# Nanobody interactions with a DUF427 domain-containing protein

The target is a DUF427 domain-containing protein from Rhodospirillales.

Target sequence: MTDESHRAEISMAGEPYVAKVAGVTVARSDRAMVLEEVYGEKSYPPVIYFPREDVAAESLQPTDHHSHCPIKGDASYFTVKADGEALENAAWTYPQPLPQAAAVKGYVAFYPDKVIVERA

Starting nanobody, numbered sequentially rather than by an antibody scheme: QVQLAESGGGLVQPGGSLRLSCSASGGWDLIARMGWYRQAPGKQRELVASIVEQPGIRTNYADSVKGRFTISRDNVEKRVYLEMNNLKPEDTAVYYCNALYLYTNYWGQGTQVTVSS

Here is the predicted structure of the unmutated complex.
Amino acid sequence: MTDESHRAEISMAGEPYVAKVAGVTVARSDRAMVLEEVYGEKSYPPVIYFPREDVAAESLQPTDHHSHCPIKGDASYFTVKADGEALENAAWTYPQPLPQAAAVKGYVAFYPDKVIVERA
Amino acid sequence: QVQLAESGGGLVQPGGSLRLSCSASGGWDLIARMGWYRQAPGKQRELVASIVEQPGIRTNYADSVKGRFTISRDNVEKRVYLEMNNLKPEDTAVYYCNALYLYTNYWGQGTQVTVSS
Repeated sequence: MTDESHRAEISMAGEPYVAKVAGVTVARSDRAMVLEEVYGEKSYPPVIYFPREDVAAESLQPTDHHSHCPIKGDASYFTVKADGEALENAAWTYPQPLPQAAAVKGYVAFYPDKVIVERA
Repeated sequence: QVQLAESGGGLVQPGGSLRLSCSASGGWDLIARMGWYRQAPGKQRELVASIVEQPGIRTNYADSVKGRFTISRDNVEKRVYLEMNNLKPEDTAVYYCNALYLYTNYWGQGTQVTVSS
């Protein structure tokens, strides 16, 4: 049962985005999606999702960490590796998303505390 | 736009404590990451601590401050804090509040922290 006040909207970012670790590009895409989420009157920061094929495959190492969102589904996580850095559980994906997140199935998003995501 | 204002800096003896505060006006709910950076004379600006709340709470600290400094976020007062304990002379720097808002970094003007006997 979903709460109607908890919603996610996904749209094309409309411009290129990059993700960097210590100055090294780990993702670059002209096809990134933006997920915007609200719960009641609370809005959440928009999240950029990269198509999996636009993320450097060698930079993602799957982990055993998982989480659940009632409207997006179950997330799987990755350690992000670049330039001798290993950022544990710094990326996530929804392999089998619930309907409101269907447009980002298998896309990859990054935690902003250690991975710099910016317009290219 | 987000505007950031720091407070709480000052002069303290080694082993002392300070609490830095940063207020944010505009866009609080859309700030993806808050953080504290510092810059000592002749050195590059470095990350001290950061906090992200979505999709879950994560904090990061520079190795040099782990166990001594704590970052926290108050969503009611719309502030971020840096609790600094067991201060050392090498912690002397200008401390800057930082917010990542709509994929753009915003900075405060900085507050001076001086640790000297």

All structures and binding outcomes described here are computed predictions, and none has been measured experimentally.

## The CDR1 and CDR3 loops

The first design carries D29E in CDR1, where the binder's Asp29 forms a salt bridge with target Lys42. The mutation is predicted to be neutral, so the starting nanobody remains the template, the best design so far and the one the next mutation is made on. Glu29 only grazes the target loop from Lys42 to Pro45. The salt bridge goes at no evident cost, which suggests that a negative charge nearby may be enough.

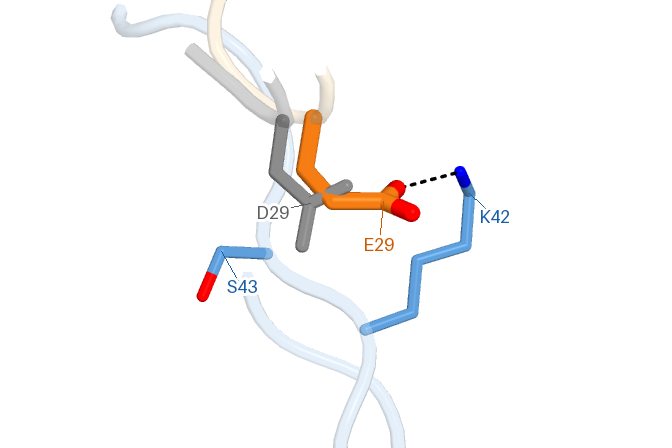
D29E beside target Lys42 and Ser43, with the old side chain in gray, the new one in orange and target residues in blue. Only one of the repeated predictions is pictured each time, with dashes for its possible hydrogen bonds; a bond that most other predictions lack is treated as absent in the text.

L102W changes a CDR3 leucine that rests against target Pro46. This design is predicted to bind much more tightly and becomes the template. Trp102 keeps the Pro46 contact, reaches target Val34 and Glu36, and hydrogen-bonds through its backbone to target Arg119, while binder Asn60 loses touch with target Lys114. The broad indole ring probably covers strand surface that leucine is too small to reach.

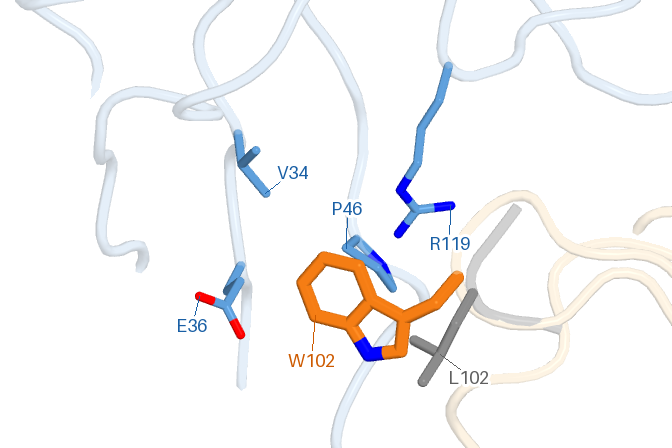
L102W with target Val34, Glu36, Pro46 and Arg119.

## Around target Tyr111 and Pro112

R58W replaces a CDR2 arginine that hydrogen-bonds to the backbone of target Asn89 and lies against Tyr111, Asp113 and the like-charged Lys114. The calculation disfavors it, and the template is unchanged. Trp58 touches target Asn89, Tyr111 and Lys114 but gives up the hydrogen bond and the Asp113 contact, and binder Asp29 fits less closely against target Lys42. Arginine's polar interactions seem to outweigh any repulsion from the neighboring lysine.

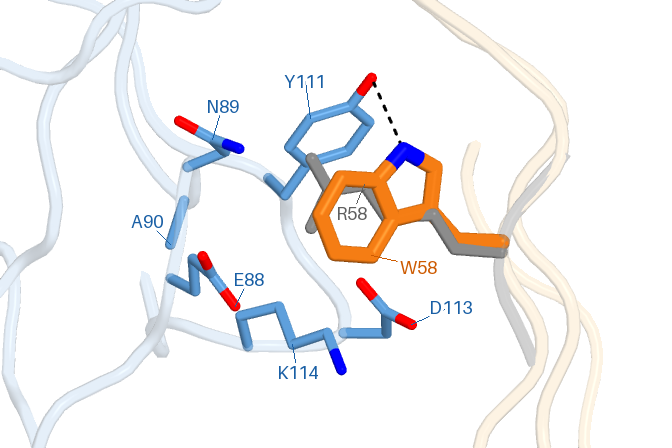
R58W with target Glu88, Asn89, Tyr111, Asp113 and Lys114.

In CDR3, L100S replaces a leucine that makes only glancing contact with target Pro112. The mutation is predicted to be deleterious and is dropped. Ser100 has no persistent target contact. Elsewhere, binder Tyr103 gains contact with target Pro46, and binder Pro55 parts from target Trp92. The faint original contact hardly explains the result, although leucine may help support the binder's loops.

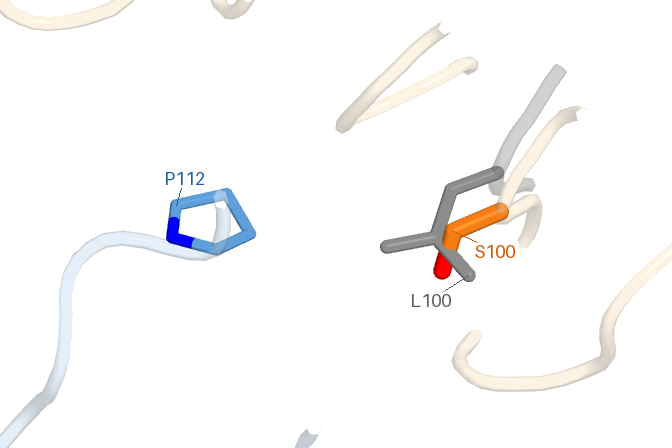
L100S beside target Pro112.

G56E adds a side chain to a CDR2 glycine whose backbone hydrogen-bonds to target Tyr111. It is strongly favored by the calculation, and the template now carries G56E/L102W. Glu56 preserves the backbone bond and adds a hydrogen bond to target His65. Binder Asp29 also gains a hydrogen bond to the backbone of target Ser43, and binder Pro55 meets target Tyr77. The likely benefit is that the carboxylate reaches a polar partner that glycine leaves unused.

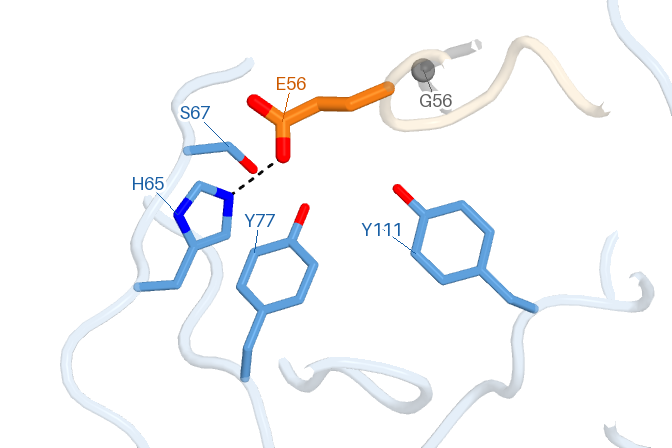
G56E with target His65, Ser67, Tyr77 and Tyr111.

A32V enlarges a CDR1 alanine that sits against target Pro45. The design is predicted to bind far more weakly, so alanine stays. Val32 touches target Pro112 as well as Pro45, but binder Asp29 loses its salt bridge and packing with target Lys42 and its hydrogen bond to Ser43. The branched side chain may wedge CDR1 away from the target loop, so that an added contact costs better ones nearby.

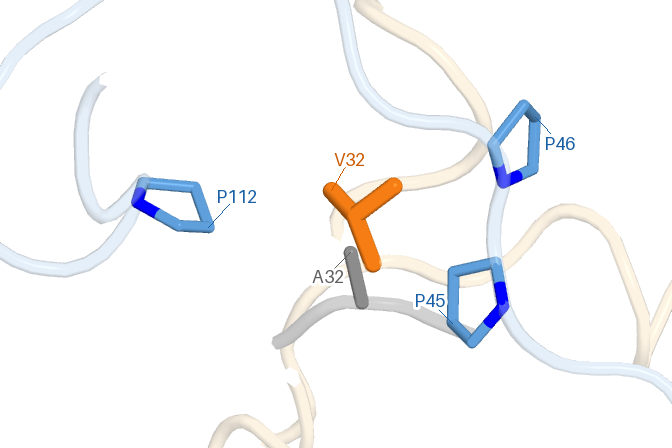
A32V with target Pro45, Pro46 and Pro112.

P55V alters a CDR2 proline lying among the target aromatics Tyr77, Trp92 and Tyr111. It is disfavored by the calculation and set aside. Val55 keeps only Tyr111, binder Val52 loses that same tyrosine, and binder Asp29 loosens its hold on target Lys42 and Ser43. Gains elsewhere, including a hydrogen bond from binder Thr104 to target Arg119, do not compensate. Proline plausibly both fits the aromatic rings and fixes the turn of the loop.

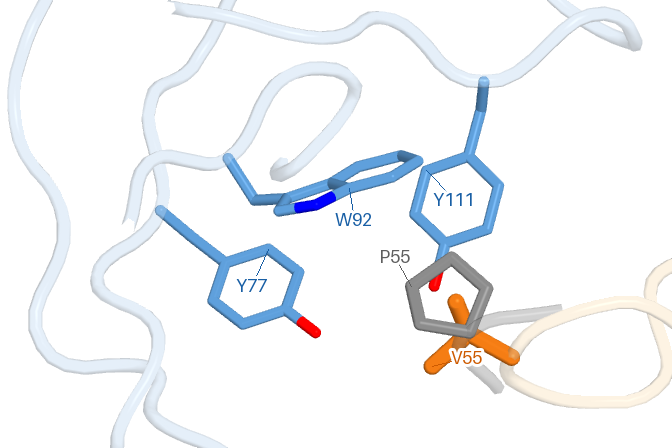
P55V with target Tyr77, Trp92 and Tyr111.

## Along target Lys42 to Ile48

L30S puts a small polar residue in place of a CDR1 leucine that leans on target Ser43 and Tyr44. Weaker binding is predicted, and the template keeps leucine. Ser30 merely brushes the target from Ser43 to Pro46. It is probably too short and too polar to cover this loop as leucine does.

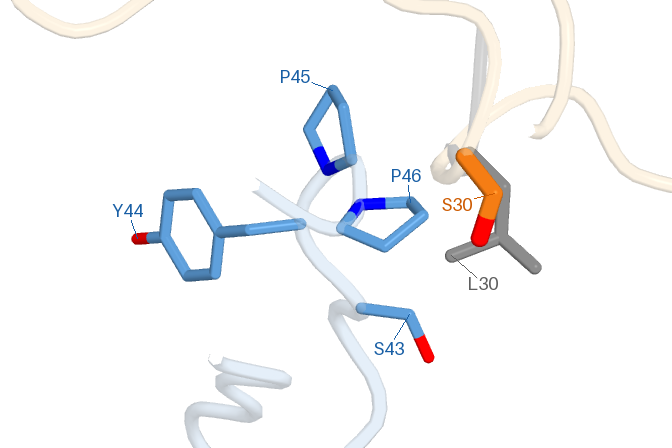
L30S with target Ser43, Tyr44, Pro45 and Pro46.

Y103W exchanges aromatics in CDR3, where Tyr103 hydrogen-bonds to the backbone of target Pro46 and Ile48 and presses against Ile48 and Val117. The exchange is predicted to be neutral and is not carried forward. Trp103 lacks those hydrogen bonds but spreads across target Tyr17, Val34, Pro46, Ile48 and Val117. Wider hydrophobic contact appears to offset the polar loss.

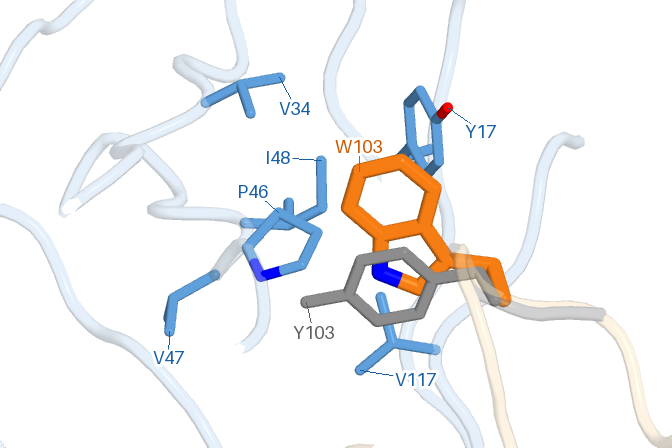
Y103W with target Tyr17, Val34, Pro46, Val47, Ile48 and Val117.

D29N removes a charge while roughly preserving shape. In the current template, Asp29 lies against target Lys42 and Ser43, with a salt bridge to the lysine and a hydrogen bond to the serine backbone. The mutation is predicted to be deleterious and is not kept. Asn29 retains only packing against Lys42. Since glutamate is tolerated on the starting template, the missing charge is the likely cause.

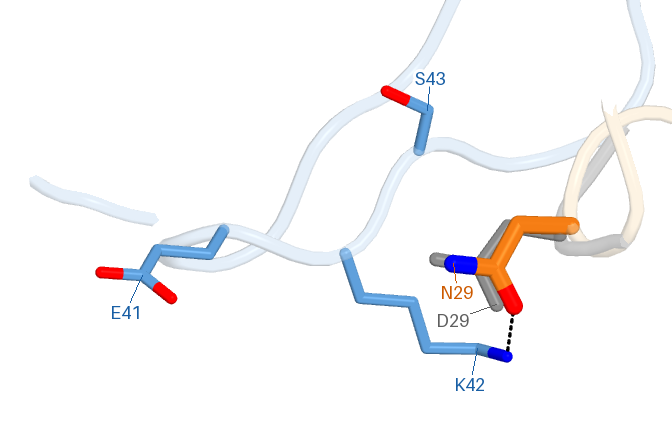
D29N with target Glu41, Lys42 and Ser43.

D29Y substitutes an aromatic ring for the same aspartate, the partner of target Lys42 and Ser43. This design is predicted to bind more weakly, leaving the template as it is. Tyr29 touches Lys42 but forms neither the salt bridge nor the hydrogen bond. Together, the variants suggest that negative charge matters more here than size.

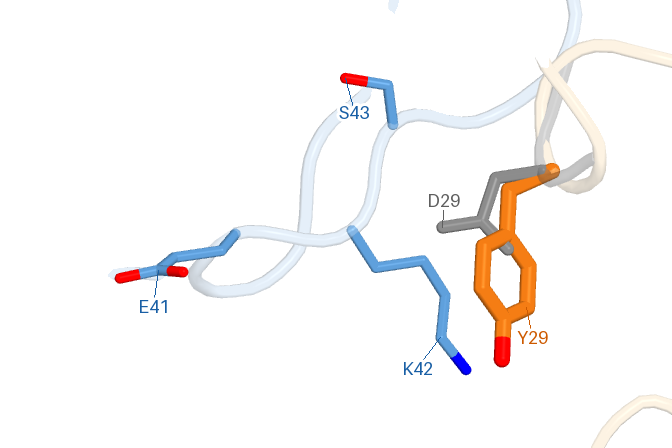
D29Y with target Glu41, Lys42 and Ser43.

## The surfaces facing CDR2 and CDR3

R58S shortens the CDR2 arginine, which in this template hydrogen-bonds to the backbone of target Glu88 and Asn89, rests on Tyr111 and forms a salt bridge with Asp113. The calculation disfavors the change, so Arg58 remains. Ser58 touches Tyr111 and hydrogen-bonds to Asp113 but no longer reaches Glu88 or Asn89. Binder Pro55 and Leu100 also lose target Tyr77 and Pro112, respectively. As with tryptophan, what seems to be missing is a long, charged side chain that links separate target loops.

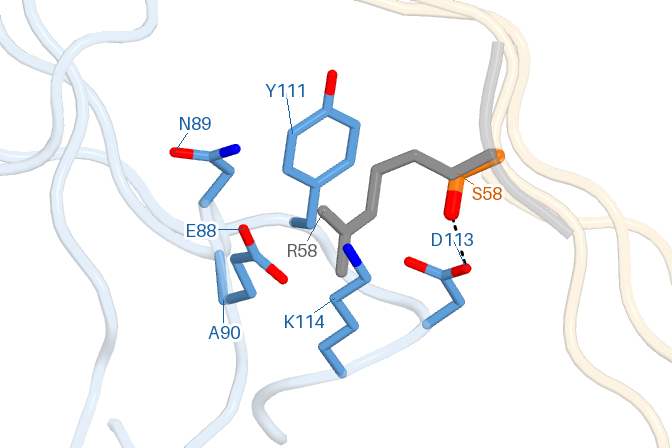
R58S with target Glu88, Asn89, Tyr111, Asp113 and Lys114.

Q54E turns a CDR2 glutamine that contacts target Tyr44 into an acid. The mutation is predicted to be beneficial, making Q54E/G56E/L102W the template. Glu54 still lies against Tyr44, while binder Leu30, Arg58 and Tyr103 gain packing with target Pro46, Asp113 and Val47, respectively. The local contact does not explain the gain, which might reflect longer-range electrostatics or a small shift in how the binder sits.

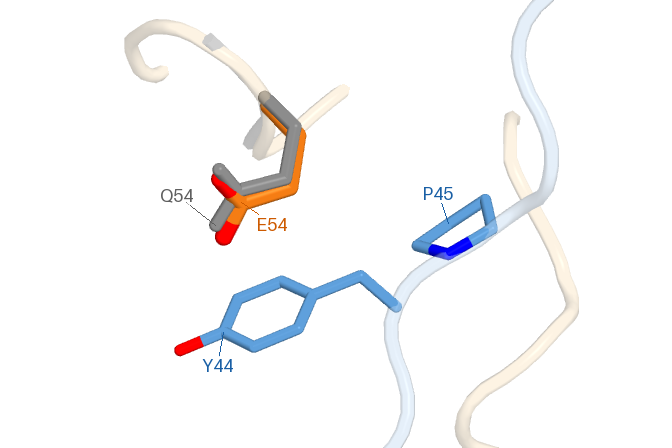
Q54E with target Tyr44 and Pro45.

W102Q replaces the CDR3 tryptophan that covers target Val34, Glu36 and Pro46 and bonds through its backbone to Arg119. Binding is predicted to weaken, and Trp102 is retained. Gln102 has only marginal contact with Arg119, and binder Leu30 and Tyr103 lose their new packing with target Pro46 and Val47. With both leucine and glutamine behind tryptophan, this surface appears to prefer a large, flat ring.

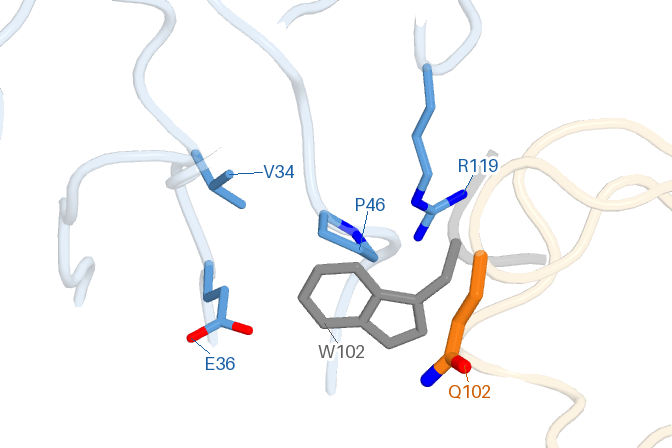
W102Q with target Val34, Glu36, Pro46 and Arg119.

E56F places a hydrophobic ring in CDR2, where Glu56 hydrogen-bonds to target His65 and, through its backbone, to Tyr111. The mutation is predicted to be strongly deleterious and is discarded. Phe56 makes neither bond and only skims Tyr111, while binder Leu100 loses target Pro112. Phenylalanine cannot replace the carboxylate, and its bulk probably disturbs a backbone bond that even glycine makes.

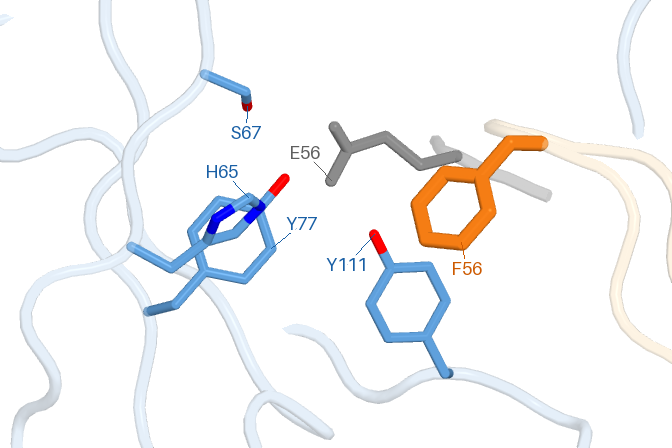
E56F with target His65, Ser67, Tyr77 and Tyr111.

V52I adds a carbon to a CDR2 valine nestled against target Tyr111, Pro112 and Asp113. The design is disfavored by the calculation, so valine stays. Ile52 keeps Pro112 and Asp113 but loses Tyr111. Although binder Ala32 now reaches target Pro112, binder Glu56 loses its hydrogen bonds to target His65 and Tyr111, as does binder Asp29 to target Ser43. Extra bulk in this snug space likely pushes polar partners out of alignment.

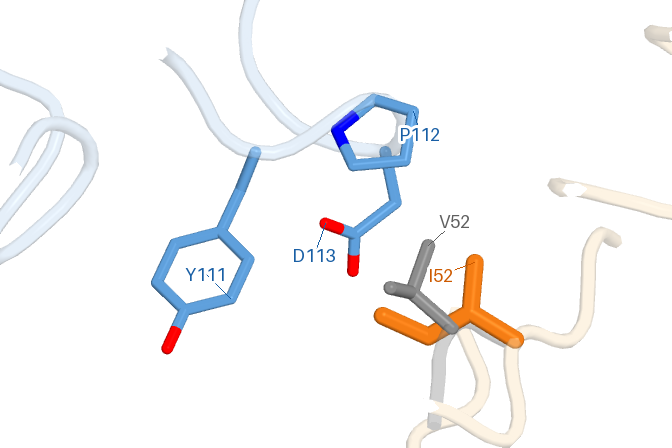
V52I with target Tyr111, Pro112 and Asp113.

## The interface as a whole

The best design overall carries Q54E/G56E/L102W. It has a confidently modelled interface and is predicted to bind much more tightly than the starting nanobody.

Final sequence: QVQLAESGGGLVQPGGSLRLSCSASGGWDLIARMGWYRQAPGKQRELVASIVEEPEIRTNYADSVKGRFTISRDNVEKRVYLEMNNLKPEDTAVYYCNALYWYTNYWGQGTQVTVSS

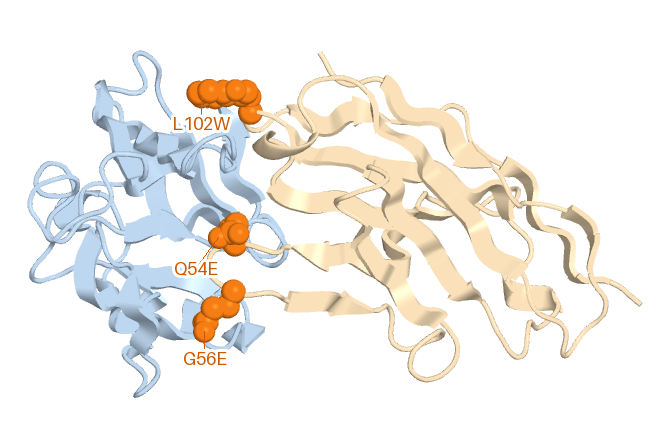
The final complex, with the target in pale blue, the binder in pale orange and the side chains from Q54E/G56E/L102W as orange spheres.

In CDR3, the predictions favor large aromatics: Trp102 over target Val34, Glu36 and Pro46, and tyrosine or tryptophan at 103 against target Ile48 and Val117. Leucine is preferred to serine at 100.

In CDR2, they favor Glu56 facing target His65, Glu54 beside target Tyr44, and Arg58 spanning from the backbone of target Glu88 and Asn89 to Asp113. Compact Val52 and Pro55 suit the surface around target Tyr111. In CDR1, they favor an acid at 29 near target Lys42, hydrophobic Leu30 along the same target loop, and small Ala32 against target Pro45.

The calculations argue against extra bulk at binder positions 32 and 52, removing the charge at 29, 56 or 58, replacing Pro55 with valine, and smaller polar residues at 30, 100 or 102. Larger side chains are favored where they reach new partners while leaving the existing hydrogen bonds intact.